The starting design is a 126-residue nanobody that lies against a phosphoesterase from Eubacteriales, using all three CDRs on a surface made mostly of loops. The structures and binding outcomes here all come from prediction rather than experiment.

Target: MKLYYDFHIHSALSPCGDDDMTPNNIVNMSILKGLDAIAVTDHNNAANCEACVELGRRNGIIVVPGMEVQTKEEVHVLCLFKTIEKVKSFEAELYKHFEWIPNSEELLGRQLIFDENDELKGEEKRLLIHSVDLSIYALVELAHSHEGLAIPAHIERKAFSLIANLGFLPPDLKVDALELSKMTAHEKFTAKNPMYRNYRFISNSDAHYLHDISERENWLEVDEKNIESIFKTLGRSSKGGLK

Starting nanobody: EVQLLESGGGLVQAGDSLRLSCAASGRTSKIYPNGWFRQAPGKEREFVAAIRVVLGKTYYADSVKGRFTISRDNAKNTVYLQMNSLKPEDTAIYYCAAQGLPSMYDSTDPEDYDYWGQGTQVTVSS

Folding the sequences together gives this model.
């Protein structure tokens, strides 16, 4: 069956995310767009995932915990987990490699943390938009050791991407899938880049504003509409992202 | 709706220094001047220098490395280019460049910049 998804949404926790990207607004907009599953993947942090997961449970939409990690090579990687417990254990280990630098709210914007009622729980004072001191290899290994998925983001973009910063996907890097930007057709990309044709591709919004959350157009073929089936479908490509 | 305003260009002698500045005007946050490009007559626009808004990592074209210094004043949201030991081949129109969120990064490729100033002329006489 088709599961319609958007696995790349930034909340108000990300300083580049609009302050209206609150857990309720994200979940409600995703339901209005007809999505079956979403992931809120803020830069290097999962603090708004708990509220979003609870709201997803209450409203009948799947919310996958995760984050968008920036590696030492300045590559963005979506790291997705089945549970809040798993993303928090991953974050704790990740943060052993993440320098504390204060956020500049006046320059960059606030990093807001909400509960499930969209009430402010706090602010993340650590700057989130910089690299962790882990290579992409170490990051993929870390995500897998916490039973997560590692999906390099927008690989064809000119910044913060595999291709821009590494030149190509190393064959021994055991990614679970590859994300292309929403404007890049999968078949057109693989026609121009045949070395990637056997990889599983996904497309997401990279939304920073509510209206940018994906329409009902990207889907996975799954056995059931649940988080286990999402991970089974994407996890089949864990042998280096091959279909 | 957003404009980048360059200043500090002019006519100088070889070996002199100039300091260019560029600020975003007319609006709020999330547009950050962070790059300098130049275009000499009859040539394509070329990269000069870029600075990462976050943490201040800098990048330079080989032709200016060691002579030019890019910097930012984050409180004023202003990017600067200090140009020392100027040569006649540095004569060009200098353009300030900026990126909007979510594209908060530096690049040597002009296609990666969303906002451009009108340019300021720098002329270096021999």
């Amino acid at each position: 069956m088709k599961l319609y998804y958007d696995f790349h949404i930034h909340s108000a926790l990300s300083p580049c995310g609009d302050d209206d990207m609150t857990p309720n607004n994200i979940v409600n907009m995703s339901i209005l767009k007809g999505l079956d599953a979403i992931a809120v993947t803020d830069h290097n942090n999962a603090a708004n995932c708990e509220a979003c997961v609870e709201l997803g449970r209450r409203n009948g939409i799947i919310v996958v915990p995760g984050m968008e990690v920036q590696t030492k090579e300045e590559v963005h990687v979506l790291c997705l987990f089945k549970t809040i417990e798993k993303v928090k254990s991953f974050e704790a280990e990740l943060y052993k490699h993440f320098e504390w630098i204060p956020n500049s709210e006046e320059l960059l914007g606030r990093q807001l943390i909400f509960d499930e009622n969209d009430e402010l729980k706090g602010e993340e004072k650590r700057l989130l938009i910089h690299s962790v001191d882990l290579s992409i290899y170490a990051l993929v290994e870390l995500a897998h050791s916490h039973e997560g998925l590692a999906i390099p983001a927008h690989i064809e973009r000119k910044a913060f991407s595999l291709i821009a910063n590494l030149g190509f996907l190393p064959p021994d890097l055991k990614v679970d899938a590859l994300e292309l930007s929403k404007m890049t057709a999968h078949e057109k990309f693989t026609a121009k880049n045949p070395m990637y044709r056997n990889y599983r591709f996904i497309s997401n919004s990279d939304a920073h504003y509510l209206h940018d959350i994906s329409e009902r157009e990207n889907w996975l073929e799954v056995d059931e509409k649940n988080i286990e089936s999402i991970f089974k479908t994407l996890g089949r490509s864990s042998k280096g992202g091959l279909k | 709706e957003v404009q980048l305003l360059e200043s500090g260009g002019g006519l100088v002698q070889a070996g002199d220094s100039l300091r260019l500045s560029c600020a975003a005007s007319g609006r709020t946050s999330k547009i950050y001047p962070n790059g300098w490009f130049r275009q000499a007559p009859g040539k394509e626009r070329e990269f000069v220098a870029a600075i990462r808004v976050v943490l201040g990592k800098t990048y330079y074209a080989d032709s200016v490395k060691g002579r030019f210094t890019i910097s930012r004043d984050n409180a004023k949201n202003t990017v600067y280019l200090q140009m020392n030991s100027l040569k006649p081949e540095d004569t060009a129109i200098y353009y300030c460049a900026a990126q909007g969120l979510p594209s908060m990064y530096d690049s040597t490729d002009p296609e990666d910049y969303d906002y451009w100033g009108q340019g300021t002329q720098v002329t270096v006489s021999s």

Numbering is sequential along each chain, not an antibody scheme. In CDR1, Lys30 hydrogen-bonds to the backbone of target Pro15, and Tyr32 to that of Leu107. The target's helical Leu107 and Leu108 also draw in binder Tyr32, Val53, Val54, Met104 and framework Asn74. Arg52 in CDR2 pairs with target Glu74, while Asp109 and Glu111 in CDR3 pair with target Lys158.

The predicted interface with P102D is likely better than the starting one. Pro102 in CDR3 has no steady contact, and the aspartate lands near target Asp206, an unpromising pairing of like charges. However, binder Leu101 gains packing on target Leu108 and Ile129, so replacing the rigid proline may let the loop settle. This variant becomes the parent sequence.

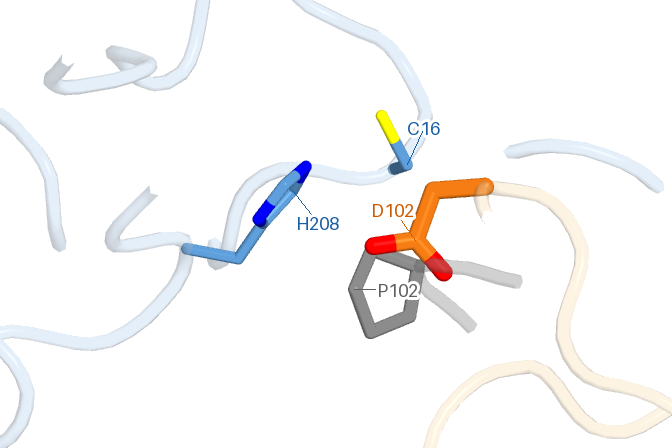
P102D near target Cys16 and His208, with the old side chain gray, the new one orange and target residues blue. Each close-up shows one of several predicted models, with close polar atoms joined by dashes; some don't hold up in repeat predictions, and the text doesn't count them.

V53M yields a looser predicted binder. Both side chains pack on target Leu107, and the variant even gains contacts elsewhere, so the contacts do not explain the drop. The parent keeps its CDR2 valine.

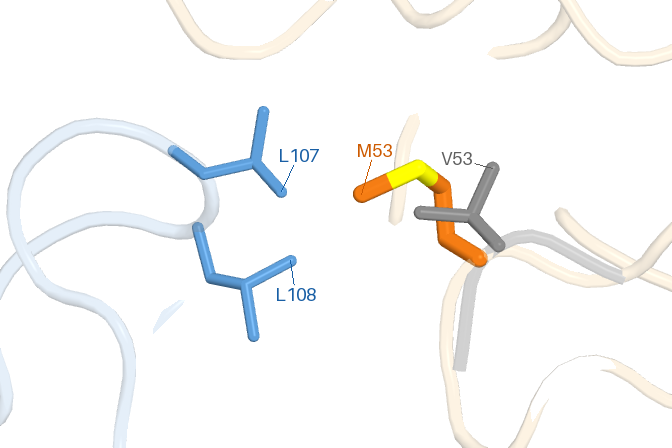
V53M beside target Leu107 and Leu108.

Here's the takeaway for L55D with Y105E: predicted binding deteriorates sharply. In the parent, Leu55 packs on target Ile101, and Tyr105 on target Lys158 and Ala159. With both turned into acids, the nanobody cannot be placed reliably, leaving no contacts to interpret. The pair is dropped.

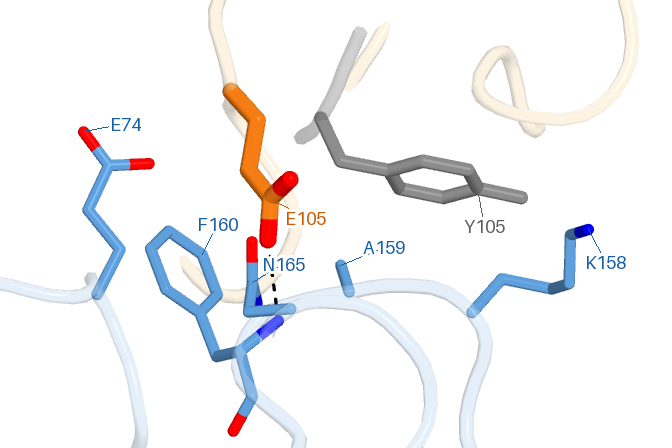
Y105E with target Lys158, Ala159 and Phe160.

With S29F and D102H, the modelled interface is likely on a par with the parent's. Phe29 in CDR1 only grazes target Gly109. His102 removes the like-charge pairing but merely brushes target Cys16 and His208. Neither ring finds much to hold, and the parent stays.

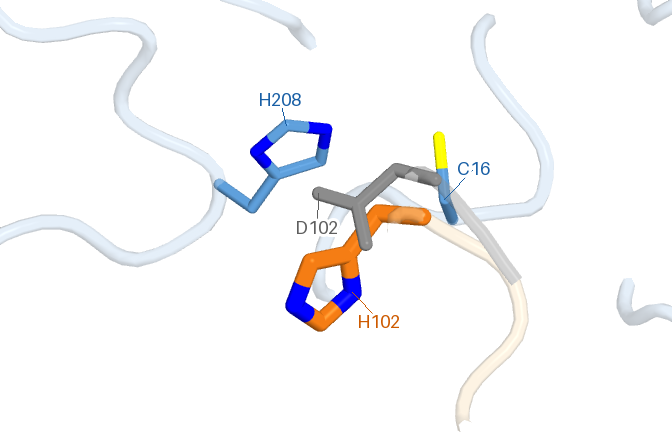
D102H near target Cys16 and His208.

Y32R with L55R produces a much looser binder in the prediction. Arg32 keeps the hydrogen bond to the target Leu107 backbone but loses the tyrosine's packing on Leu107 and Leu108. Arg55 gives up target Ile101 and finds no steady partner. Binder Lys30 gains a salt bridge to target Asp19, but Arg52 loses its own to Glu74. Trading packing for positive charge seems costly, and neither mutation is kept.

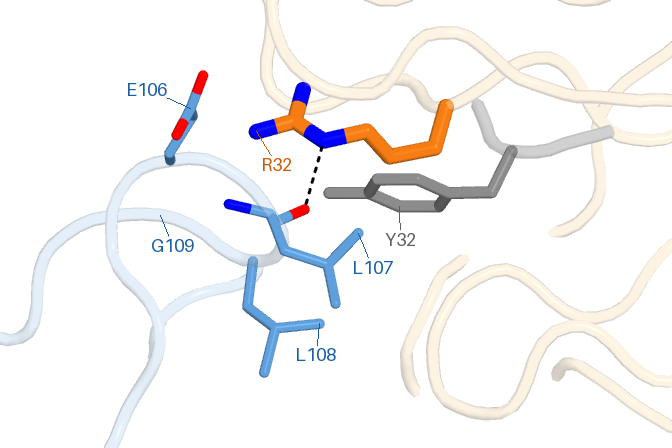
Y32R against target Glu106, Leu107, Leu108 and Gly109.

For P33A with Y105E, predicted binding improves. Position 33 makes no steady contact either way. Glu105 exchanges the tyrosine's packing on target Lys158 and Ala159 for packing on Arg157 and Lys158, a salt bridge to Arg157 and a hydrogen bond to the Lys158 backbone. An acid makes chemical sense on this basic loop.

The pose also shifts: binder Tyr32 leaves the two leucines for target Phe160, and Lys30 forms a backbone-to-backbone hydrogen bond with target Leu107. Since Y105E fared badly alongside L55D, its value may depend on this rearrangement. Both mutations enter the parent sequence.

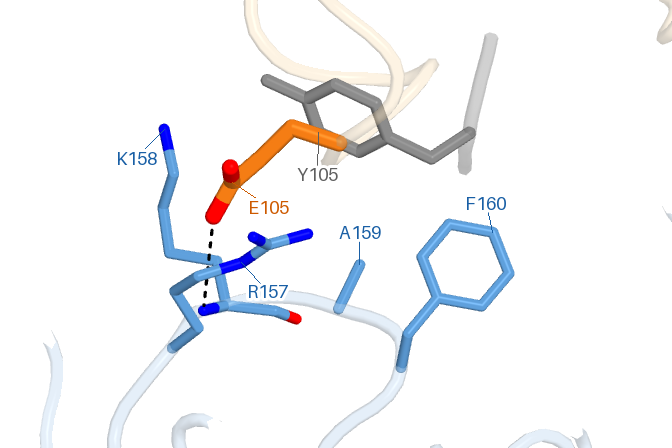
Y105E with target Arg157, Lys158, Ala159 and Phe160, the old binder laid onto the new pose.

R52M likely makes the predicted interface worse. The salt bridge to target Glu74 disappears, and methionine makes no steady contact in its place. The positive charge appears to matter, so Arg52 stays.

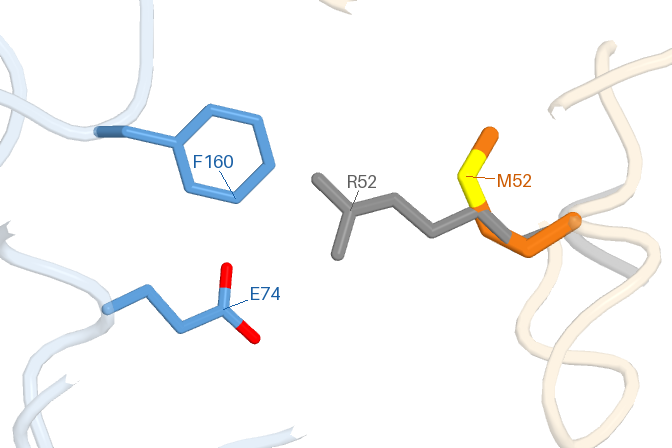
R52M near target Glu74 and Phe160.

D109K gives a weaker modelled binder. Reversing the charge breaks the salt bridge to target Lys158 and leaves the new lysine without a partner. Binder Glu111 picks up a bridge to Lys158, apparently too little compensation. Asp109 is retained.

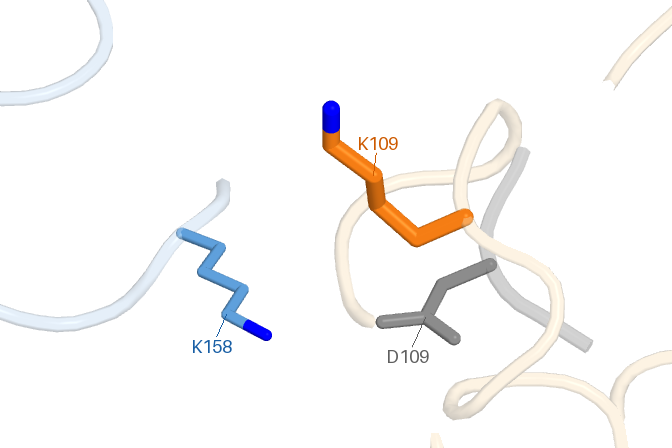
D109K near target Lys158.

The upshot of L55D with S107V is that predicted binding improves. Asp55 abandons target Ile101 and sits near the like-charged Glu74, which loses its bridge to binder Lys57. Position 107 in CDR3 has no steady contact before or after. Binder Asp102 does gain packing on target His208, but the contacts hardly account for the result, and neither mutation can be credited alone. Both are carried forward, including the L55D that fared poorly in an earlier combination.

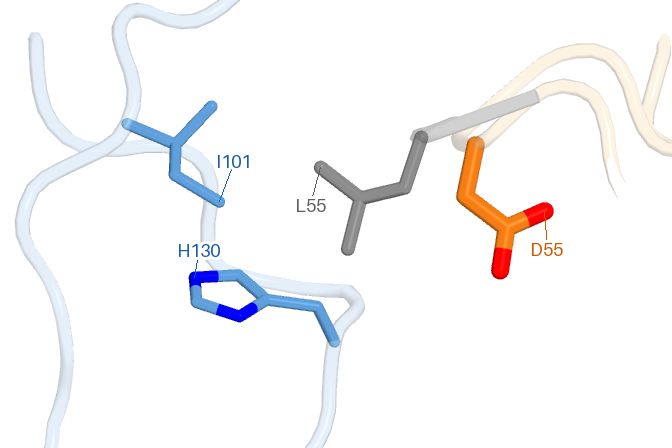
L55D near target Ile101 and His130.

The computed interface for M104F with D109S is likely worse than the new parent's. Phe104 keeps the methionine's packing on target Phe160 and adds His76, but Ser109 only skims Lys158. The lost salt bridge is a plausible cause, in line with D109K, though the phenylalanine may contribute. The parent is unchanged.

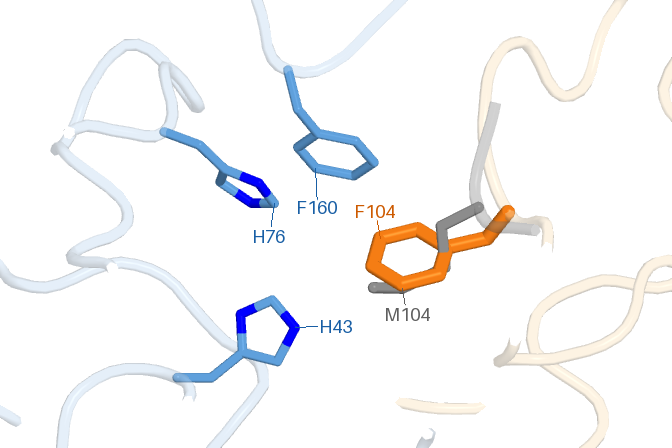
M104F among target His43, His76 and Phe160.

D102M with D109E loosens predicted binding. By now Asp102 packs on target His208 and Tyr209 and hydrogen-bonds to the tyrosine; methionine keeps only the packing. Glu109 preserves the charge but not the bridge to target Lys158, suggesting that length matters too. Both aspartates stay.

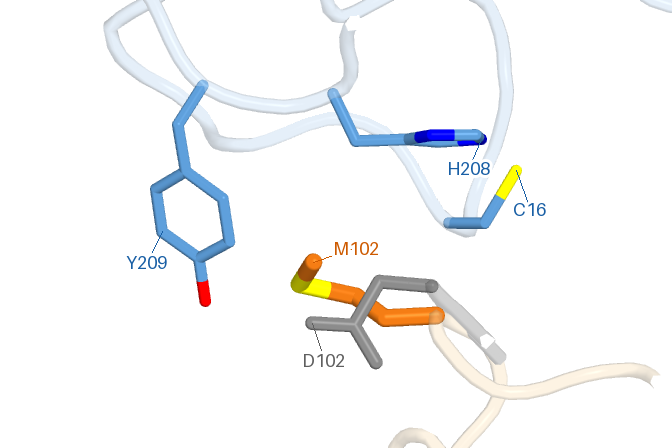
D102M with target Cys16, His208 and Tyr209.

With Y32M, predicted binding falls steeply. Methionine loses the ring's packing on target Phe160 and makes only glancing contact with Ile129. Binder Lys30 also lets go of target Asp19, Leu107 and Gly109, so the tyrosine probably helps position CDR1 as a whole. It remains in the parent.

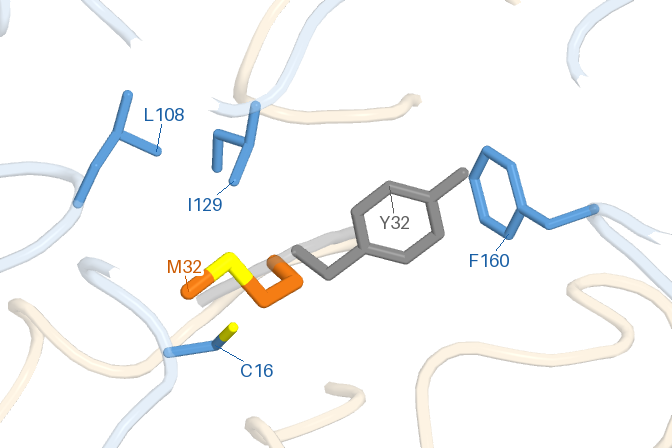
Y32M among target Cys16, Leu108, Ile129 and Phe160.

S103N leaves the modelled interface about equal to the parent's. Neither side chain at this CDR3 position contacts the target steadily, and the loss of two contacts elsewhere has little apparent effect. The mutation is not adopted.

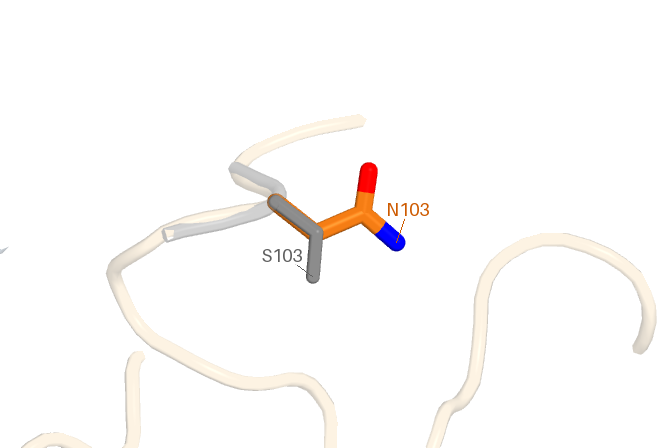
S103N, with no target residue close enough to be drawn.

V54Y with M104L yields a far looser predicted binder. Where Val54 packs only on target Leu127, tyrosine also reaches Leu108, Ile129 and His130, and hydrogen-bonds to the Ile129 backbone. Leu104 keeps target Phe160 and adds a backbone hydrogen bond with Arg157. Binder Glu105 loses its packing on target Lys158, but so rich an interface offers no clear reason for the drop. Both mutations are discarded.

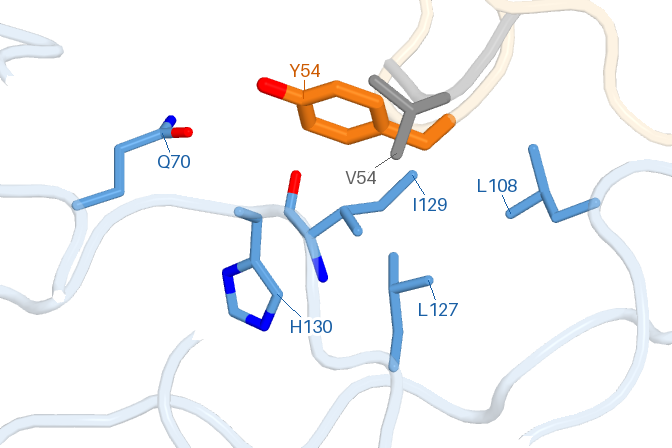
V54Y with target Leu108, Leu127, Ile129 and His130.

Here's the takeaway for Y32V with L101F: expected binding deteriorates greatly. Val32 has no steady contact, and Lys30 sheds the same partners as with Y32M. Leu101 nestles among target Pro15, Cys16, Leu108 and Ile129, whereas phenylalanine keeps only Cys16, perhaps because a flat ring fits poorly. The parent stands.

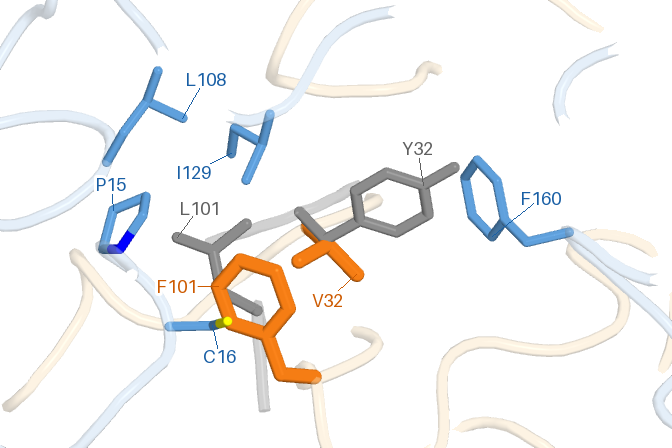
L101F and Y32V with target Pro15, Cys16, Leu108, Ile129 and Phe160.

The predicted interface with Y32L is likely worse than the parent's. Leucine just brushes target Phe160, and binder Lys30 loses its hydrogen bond to the target Pro15 backbone. The drop is milder than with methionine, but hydrophobicity alone does not seem to replace the aromatic ring, and Tyr32 stays.

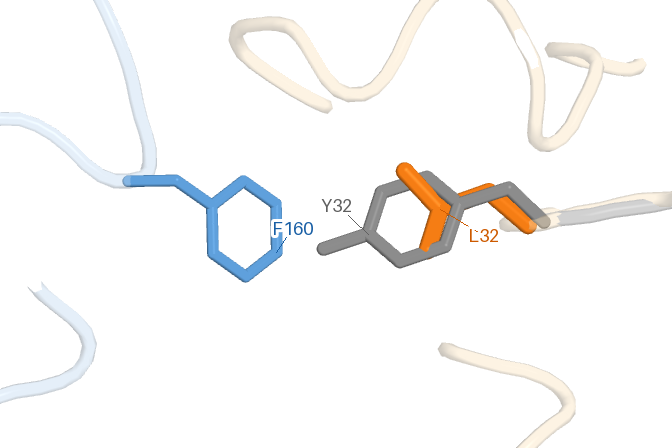
Y32L beside target Phe160.

The best design overall carries P33A, L55D, P102D, Y105E and S107V. It is predicted to bind far better than the start, with a confidently modelled interface.

Final nanobody: EVQLLESGGGLVQAGDSLRLSCAASGRTSKIYANGWFRQAPGKEREFVAAIRVVDGKTYYADSVKGRFTISRDNAKNTVYLQMNSLKPEDTAIYYCAAQGLDSMEDVTDPEDYDYWGQGTQVTVSS

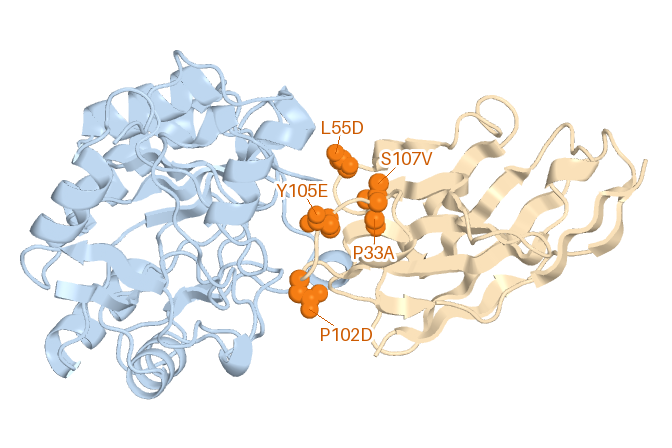
The final complex, with the target pale blue, the binder pale orange and side chains that differ from the start as orange spheres.

For this target, the predictions favor acids in CDR3 facing the basic loop: Glu105 for target Arg157, in the shifted pose, and Asp109, joined by Asp112, for Lys158. They favor Arg52 opposite target Glu74, and Tyr32 against target Phe160, where it seems to support Lys30's network with target Pro15, Gly17, Asp19 and Leu107. Aliphatic side chains cover the hydrophobic patches, with Val53 on target Leu107, Val54 on Leu127, Leu101 between Cys16 and Leu108, and Met104 on Phe160. Asp102 supplies a hydrogen bond to target Tyr209, while position 103 appears more forgiving.

The predictions argue against replacing Tyr32 with a nonaromatic residue, removing the charge at 52, substituting Asp109 or lengthening Val53. Aromatics at 54, 101 and 104 also look risky, although each was tried only alongside another mutation. Extra contacts alone do not ensure better predicted binding, and a mutation that fares poorly in one combination can be part of an improvement in another.